# Editing a minibinder against UPF0178 protein BA_3063

The target is UPF0178 protein BA_3063/GBAA_3063/BAS2849.

Target sequence: MKIYVDADACPVKDVIIFEATKAEIPVILVTSFSHYSNAEQPKGVETIYVDSGADAADYRIMQLAQKEDLIVTQDYGLASLALAKGCIVLHHKGYKYTNENIEQLLQTRYLSAMVRKSGKRTKGPKPFTAEDKEKFRALFKSMIAL

Starting binder: QRPREFRRRLIEKFLRLLRLLDEGDASADFIETFNSFKALVEKPAGSDGGSPPLGRFARWILRMAERLFEESRRRQ

Backbone model:
């Protein structure tokens, strides 16, 4: 098992790195060159840099990920492809993508777009909370346990 | 249902492109599969191809397939 993370948009990188390093599972952080860092990473954590082009991180993750690898993403398209490859796919808000819920997520995105176009809903994305982070931590630990 | 079938077909054809590229078989079979995939994405919406969320997914996966195509050319 390797863990792939779209690192530019991931608010739980610290949880992933800590728990995966403790379990001795490799972590691959995929990020754009605009976020280049000389920061030292723990053993077993690697960073892959991609161009700033649209979908570049998704493309790279999709190329590298194999059956039974774990992917952390908020992107519906990447999640759909990764599930079809037999990957474990987690959202940073502490839920697992499944073939069942992916249809519901598609419908939810459509309804939200329609509401915004009508001018009725003005609220942006919900803030990421400590409760979200702890929900993710519990789920992630259960997915990487033997 | 038709939306699940259309999405499933897109995903299956895309994964075939990826497999052909990984196997180094980037010649006639890859090009034929890519053209078949592009035709499926660009087919007029007789059913669910016109739904906005499914249309966004189809355009996204086409961009991914175009990246595969460009990579196959660089490997020649």
């Amino acid at each position: 098992m390797k863990i792939y993370v779209d690192a530019d948009a991931c608010p739980v990188k610290d949880v992933i790195i800590f728990e995966a390093t403790k379990a001795e599972i490799p972590v691959i952080l995929v990020t754009s060159f605009s976020h280049y860092s000389n920061a030292e990473q723990p053993k077993g954590v690697e960073t892959i840099y991609v161009d700033s082009g649209a979908d570049a991180a998704d493309y790279r993750i999709m190329q590298l990920a194999q059956k039974e690898d774990l992917i952390v993403t908020q992107d519906y398209g990447l999640a759909s492809l990764a599930l079809a490859k037999g990957c474990i796919v987690l959202h940073h808000k502490g839920y697992k993508y499944t073939n069942e819920n992916i249809e519901q997520l598609l419908q939810t995105r459509y309804l939200s777009a329609m509401v915004r176009k009508s001018g009725k809903r003005t609220k942006g994305p919900k803030p990421f909370t400590a409760e979200d982070k702890e929900k993710f931590r519990a789920l992630f630990k259960s997915m990487i346990a033997l | 249902q038709r939306p699940r079938e259309f999405r499933r077909r897109l995903i299956e054809k895309f994964l075939r492109l990826l497999r052909l590229l990984d196997e180094g078989d980037a010649s006639a079979d890859f090009i034929e599969t890519f053209n078949s995939f592009k035709a499926l994405v660009e087919k007029p919406a007789g059913s669910d191809g016109g739904s906005p969320p499914l249309g966004r997914f189809a355009r996204w996966i086409l961009r991914m397939a175009e990246r595969l195509f460009e990579e196959s050319r660089r490997r020649q």

All structures and binding outcomes here are computed predictions, not measurements.

## Trial 1: R63→K + L68→F

Q: Tell me plainly whether R63→K + L68→F helps or harms predicted binding.

A: It harms it badly. In the starting binder, these helix 3 residues both touch the target: R63 forms a salt bridge with target D55, and L68 rests against target Y59. Lysine keeps the charge with less reach, while phenylalanine adds bulk. Either could disturb the fit, but the variant has no reliable bound model to inspect.

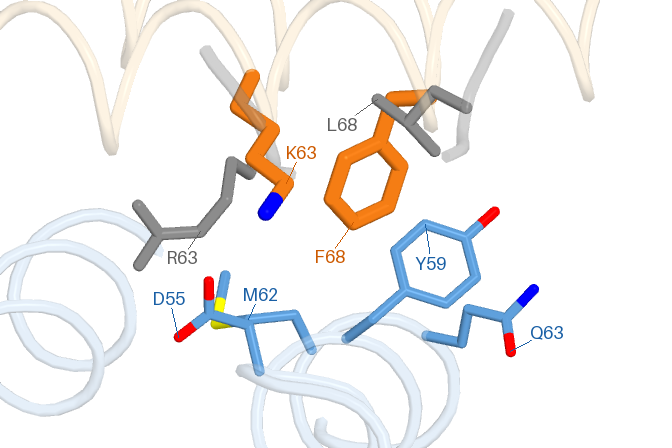
R63→K + L68→F near target D55 and Y59, with old side chains gray, new ones orange and target residues blue. Dashes in these pictures mark polar contacts in a single prediction; the discussion ignores those that don't recur across predictions.

## Trial 2: F57→M + I61→A

Q: Can you tell me whether predicted binding gets worse or better with F57→M + I61→A?

A: Much worse, most likely. In helix 3 of the parent sequence (the best design so far), F57 lies against target Y76, G77 and S80, while I61 grazes target L81. The variant cannot be placed with confidence, perhaps because losing a ring and trimming a nearby side chain leaves too little packing surface.

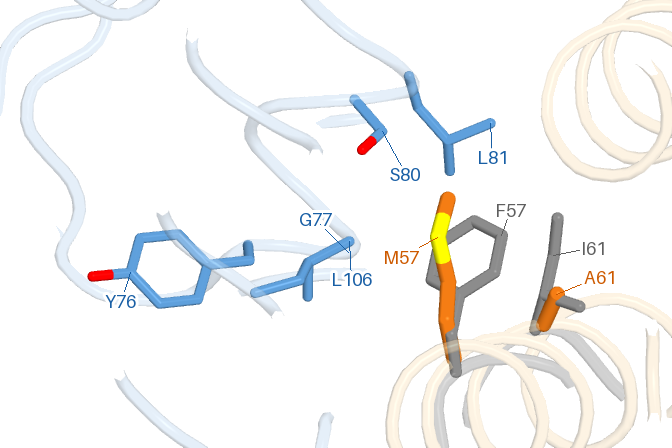
F57→M + I61→A near target Y76, G77, S80 and L81.

## Trial 3: F57→P + R63→M

Q: Rate F57→P + R63→M as a modification to predicted binding.

A: Very harmful, most likely, and no dependable pose emerges. Proline removes the ring beside target G77 and may distort helix 3, while uncharged methionine cannot keep the salt bridge to target D55. Either edit could be responsible.

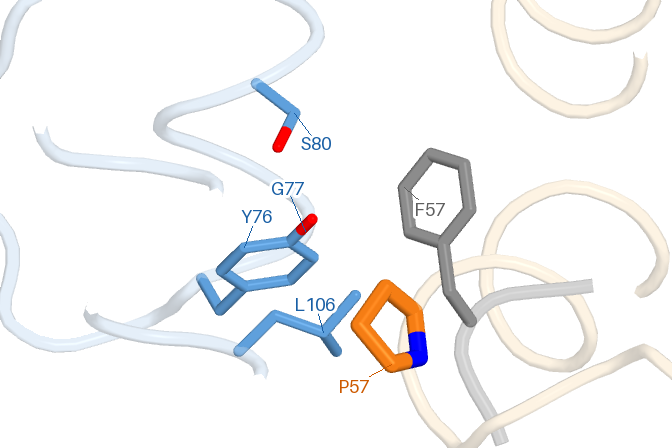
F57→P near target Y76, G77 and S80, with the variant laid onto the parent sequence's pose.

## Trial 4: P53→V + M64→T

Q: Would P53→V + M64→T be a step backward for this binder?

A: Yes, predicted binding worsens sharply, leaving the pose uncertain. The binder's loop residue P53 normally touches target L106 and Y110, and M64 in helix 3 meets target D58 and Y59. Valine may loosen the loop, while threonine is shorter than methionine and less suited to a helix.

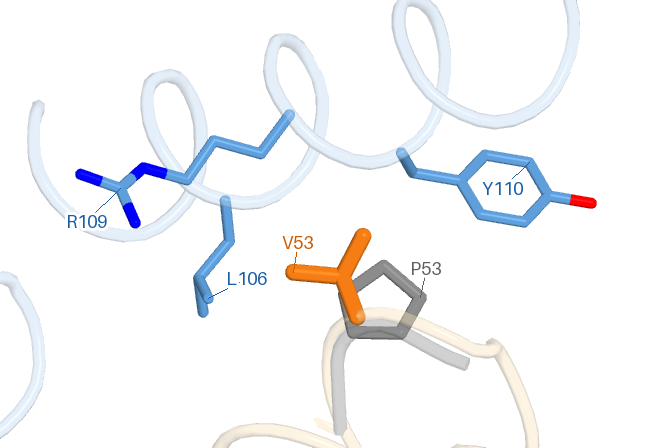
P53→V near target L106, R109 and Y110.

## Trial 5: P53→I + M64→F

Q: Does P53→I + M64→F give better predicted affinity than the parent sequence has?

A: No, far poorer, with no trustworthy pose. Both replacements are hydrophobic, so that property alone seems insufficient. The loop may need proline's rigidity beside target Y110, or a stiff ring may fit against target D58 and Y59 less easily than flexible methionine.

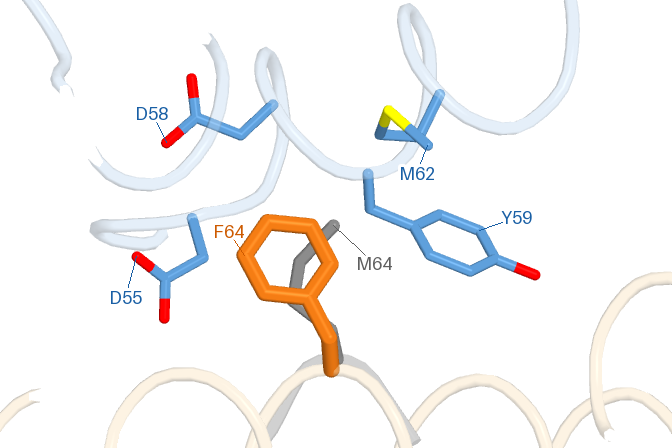
M64→F near target D58, Y59 and M62.

## Trial 6: P53→F + R67→I

Q: True or false: P53→F + R67→I would boost predicted affinity.

A: False; predicted affinity falls steeply. In helix 3, binder R67 hydrogen-bonds to the backbone of target A54 and lies along target A56 and Y59. Isoleucine's side chain cannot make that bond, and the loop again loses a proline. Without a credible pose, the cause remains open.

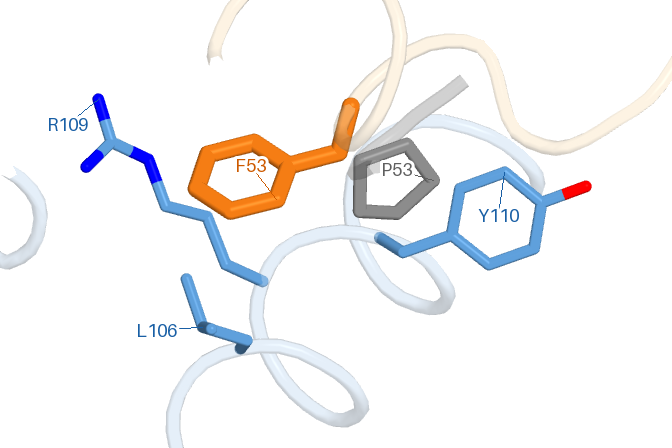
P53→F near target L106, R109 and Y110.

## Trial 7: F6→L + L68→A

Q: Tell me plainly whether F6→L + L68→A helps or harms predicted binding.

A: It helps, and both edits join the parent sequence. Binder position 6, in helix 1, has no steady target contact before or after, and A68 still touches target Y59. Binder R7, I11 and F14 gain contacts with target L106, S80 and Y59, respectively, while binder F14, P53 and F57 lose theirs with target M62, L106 and Y76. A smaller residue at 68 may let the helices settle differently, but neither edit can be credited alone.

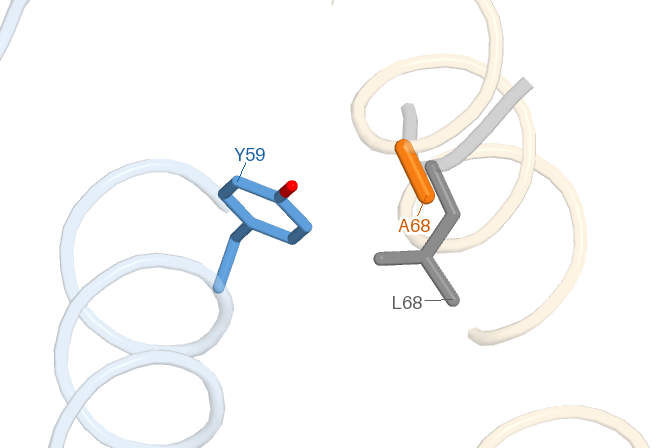
L68→A beside target Y59.

## Trial 8: F57→Y + R67→Y

Q: Can you tell me whether predicted binding gets worse or better with F57→Y + R67→Y?

A: Better, most likely, and both edits carry forward. Where binder F57 touches target G77, Y57 instead hydrogen-bonds to target S80 and lies against target L106 and Y110. Binder R67, by now salt-bridged to target D51 and D55, gives way to a tyrosine that bonds to the backbone of target A54 and keeps the packing on target D55, A56 and Y59.

Nearby, binder M64 gains target M62, while binder W60 loses target D58. A ring with a polar tip plausibly suits these partly polar patches, though each tyrosine's share is unknown.

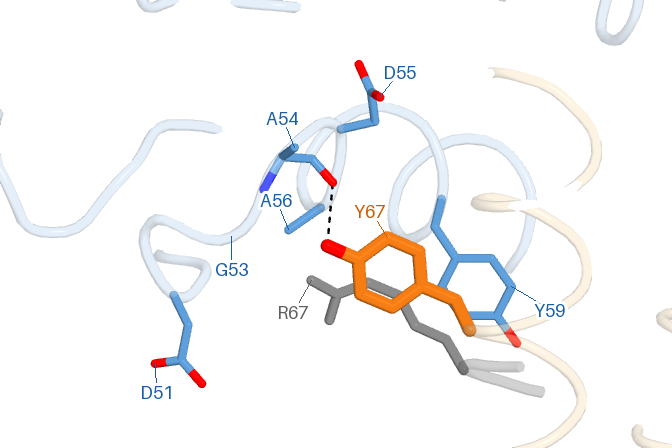
R67→Y near target D51, A54, D55, A56 and Y59.

## Trial 9: Q1→S + W60→K

Q: Rate Q1→S + W60→K as a modification to predicted binding.

A: Neutral, most likely, so neither edit is kept. At the binder's tip, Q1 only brushes target Q107, and S1 makes no lasting contact. In helix 3, W60 covers target D55, G77, L78 and L81. Lysine loses the last of these but forms salt bridges with target D55, D58 and D75, so charge pairing may compensate for the missing ring.

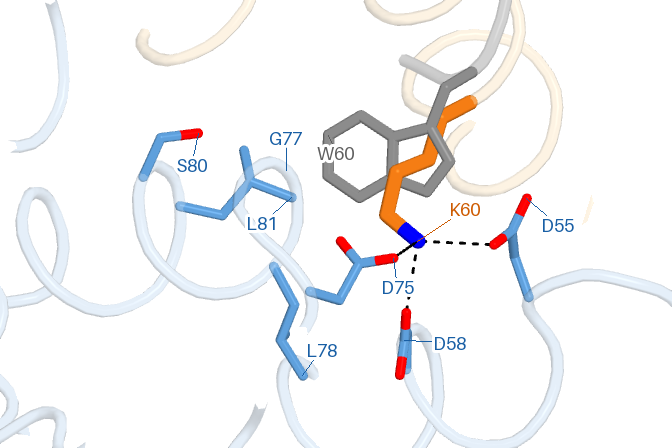
W60→K near target D55, D58, D75 and L81.

## Trial 10: M64→F + E71→V

Q: Would M64→F + E71→V be a step backward for this binder?

A: Yes, predicted binding worsens greatly, with no reliable pose. Binder M64 nestles against target D58, Y59 and M62, whereas E71, farther along helix 3, only skims target Y59 and Q63. A second setback with F64 suggests crowding, although losing the glutamate may also matter.

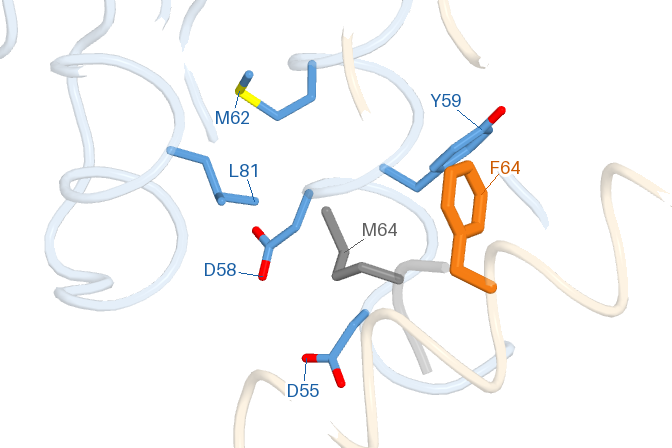
M64→F near target D58, Y59 and M62, with the variant laid onto the parent sequence's pose.

## Trial 11: D29→E + Y57→F

Q: Does D29→E + Y57→F give better predicted affinity than the parent sequence has?

A: No, poorer. Binder position 29, in helix 2, has no steady target contact either way. Without its hydroxyl, residue 57 loses the bond to target S80 and trades target L106 and Y110 for G77. Binder R56 also comes close to the like-charged target R109. This supports a role for the tyrosine, though an indirect effect of E29 remains possible.

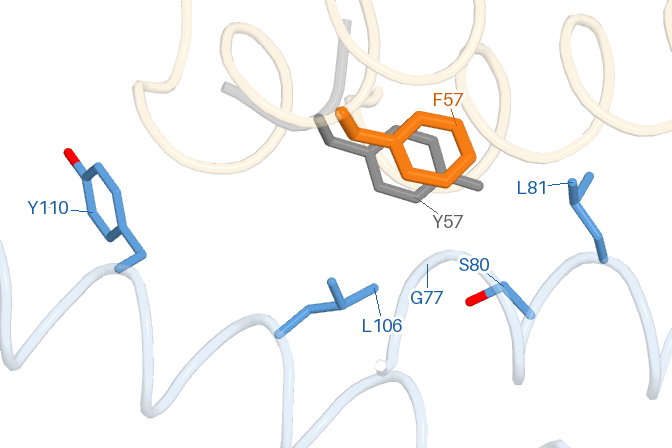
Y57→F near target G77, S80, L106 and Y110.

## Trial 12: I11→N + R63→L

Q: True or false: I11→N + R63→L would boost predicted affinity.

A: False; predicted affinity goes down. In helix 1, I11 sits against target S80 and L81; asparagine hydrogen-bonds to the former and still touches the latter. Binder L63 stays against target D55 but loses arginine's salt bridge and its contact with target A54. The new bond apparently cannot repay the lost charge pairing, the reduced hydrophobic surface, or both.

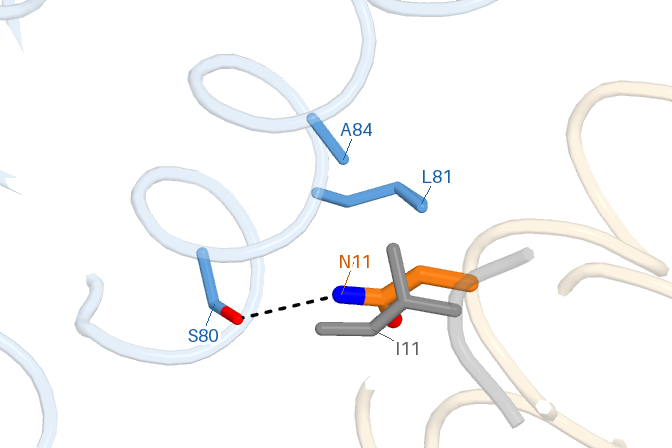
I11→N near target S80, L81 and A84.

## Trial 13: G55→Y + E71→D

Q: Tell me plainly whether G55→Y + E71→D helps or harms predicted binding.

A: It harms it. The binder's loop position 55 has no steady target contact with either residue. Binder D71 hydrogen-bonds to target Y59 and Q63, which E71 scarcely reaches, so the contacts do not explain the decline. The loop may need glycine's flexibility, or aspartate may destabilize the helix.

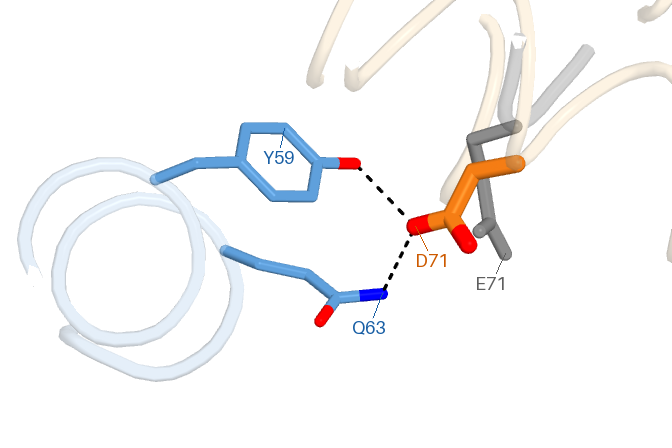
E71→D near target Y59 and Q63.

## Trial 14: I11→Y + E71→S

Q: Can you tell me whether predicted binding gets worse or better with I11→Y + E71→S?

A: Far worse, most likely, and the binder's placement becomes uncertain. Tyrosine may be too large for the space I11 fills beside target S80 and L81. Serine also removes a charge near target Y59 and Q63, so the effects cannot be separated.

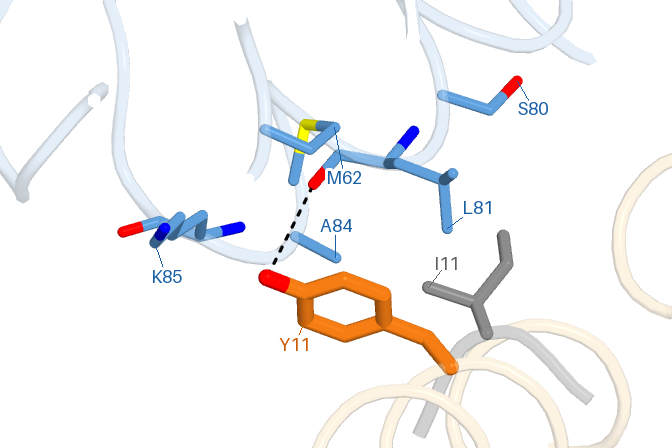
I11→Y near target S80, L81 and A84.

## Trial 15: P53→R + E71→Q

Q: Rate P53→R + E71→Q as a modification to predicted binding.

A: Very harmful, most likely. Binder P53 now has no steady target contact, and arginine merely grazes target Q107 and Y110. Binder Q71 meets target Y59 more fully than E71 does, but binder F14 loses that tyrosine and M64 loses target M62. These modest shifts hardly explain so large a drop; proline may matter for loop shape.

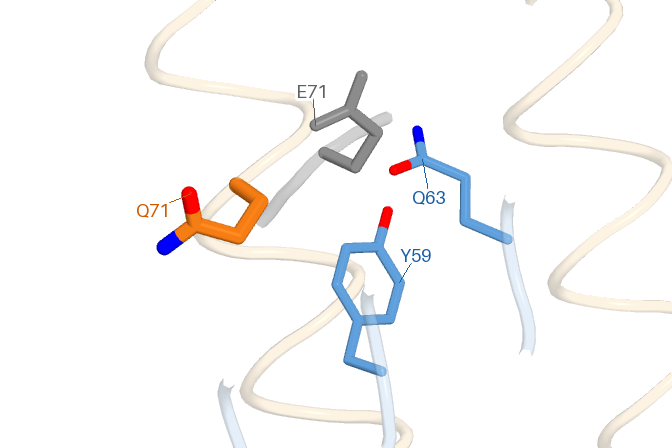
E71→Q near target Y59 and Q63.

## Trial 16: W60→Q + F69→H

Q: Would W60→Q + F69→H be a step backward for this binder?

A: Yes, predicted binding worsens severely. Q60 keeps none of tryptophan's target contacts, and the pose shifts, parting binder R4, I11 and F14 from target E103, S80 and Y59. Glutamine has neither tryptophan's broad ring nor lysine's charge, which may explain the loss. Binder position 69, in helix 3, has no steady target contact before or after, but histidine could affect the fold.

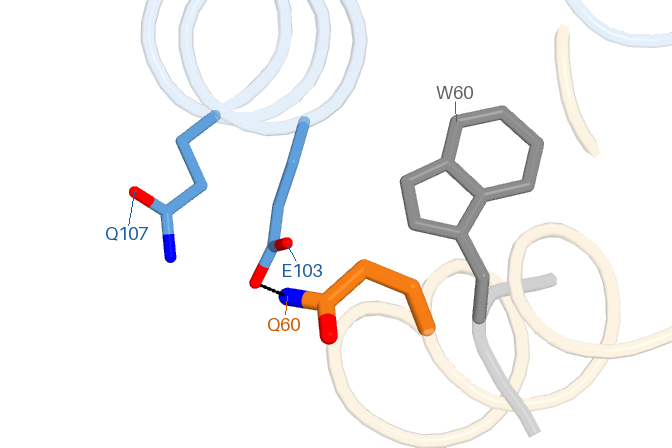
W60→Q with target E103 and Q107, the old binder laid onto the new pose.

## Trial 17: W60→M + M64→L

Q: Does W60→M + M64→L give better predicted affinity than the parent sequence has?

A: No, much poorer, with no convincing pose. Methionine at 60 offers less surface to target L78 and L81 and no charge for the nearby aspartates. Branched leucine at 64 may also fit poorly against target D58, Y59 and M62.

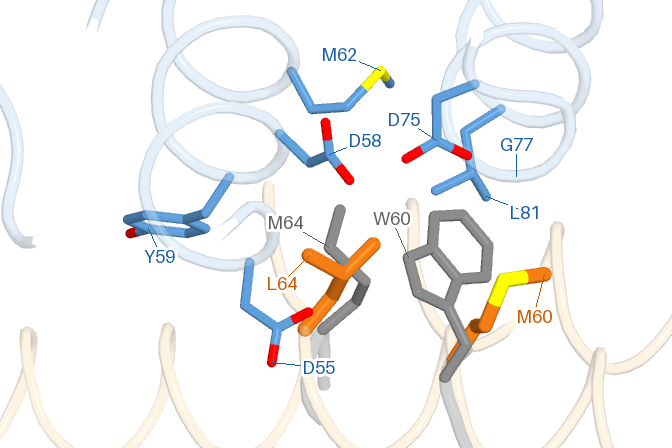
W60→M + M64→L near target D55, D58, Y59, M62 and L81.

## The design with F6→L + F57→Y + R67→Y + L68→A

The best design overall combines the edits of trials 7 and 8. Its interface is confidently modelled, and it is predicted to bind better than the start.

Final binder: QRPRELRRRLIEKFLRLLRLLDEGDASADFIETFNSFKALVEKPAGSDGGSPPLGRYARWILRMAEYAFEESRRRQ

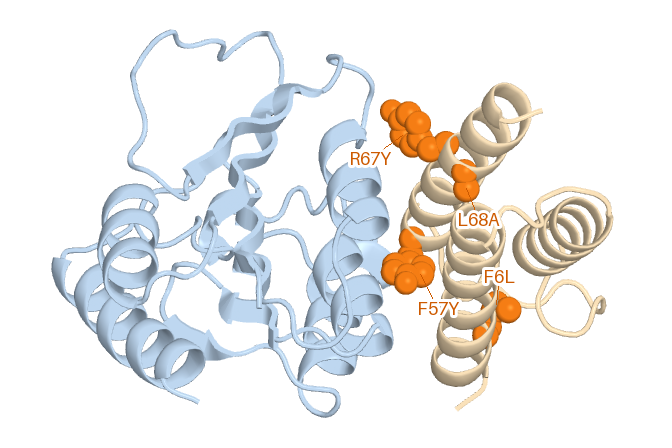
The final complex, with the target pale blue, the binder pale orange and side chains that differ from the start as orange spheres.

## What this target wants from a binder

The predictions favor an interface built on two binder helices. On helix 1, hydrophobic I11, F14, L15 and L18 cover a target surface including Y59, M62, L81 and A84, while binder R4 and R7 meet target E103.

On helix 3, they favor tyrosines at 57 and 67, which combine packing with hydrogen bonds to target S80 and the backbone of target A54. Binder position 60 appears to need either tryptophan's broad ring or a lysine that reaches the target's aspartates. The favored design also has arginine at 63 for target D55, flexible methionine at 64, and a small alanine at 68 beside target Y59.

The predictions disfavor variants that replace binder I11, P53, R63, M64 or E71, put a nonaromatic residue at 57, or put glutamine or methionine at 60. Because every edit comes paired with another, these preferences are inferences. Extra hydrogen bonds alone are a poor guide, since the variants carrying N11 and D71 gain them and still lose predicted affinity.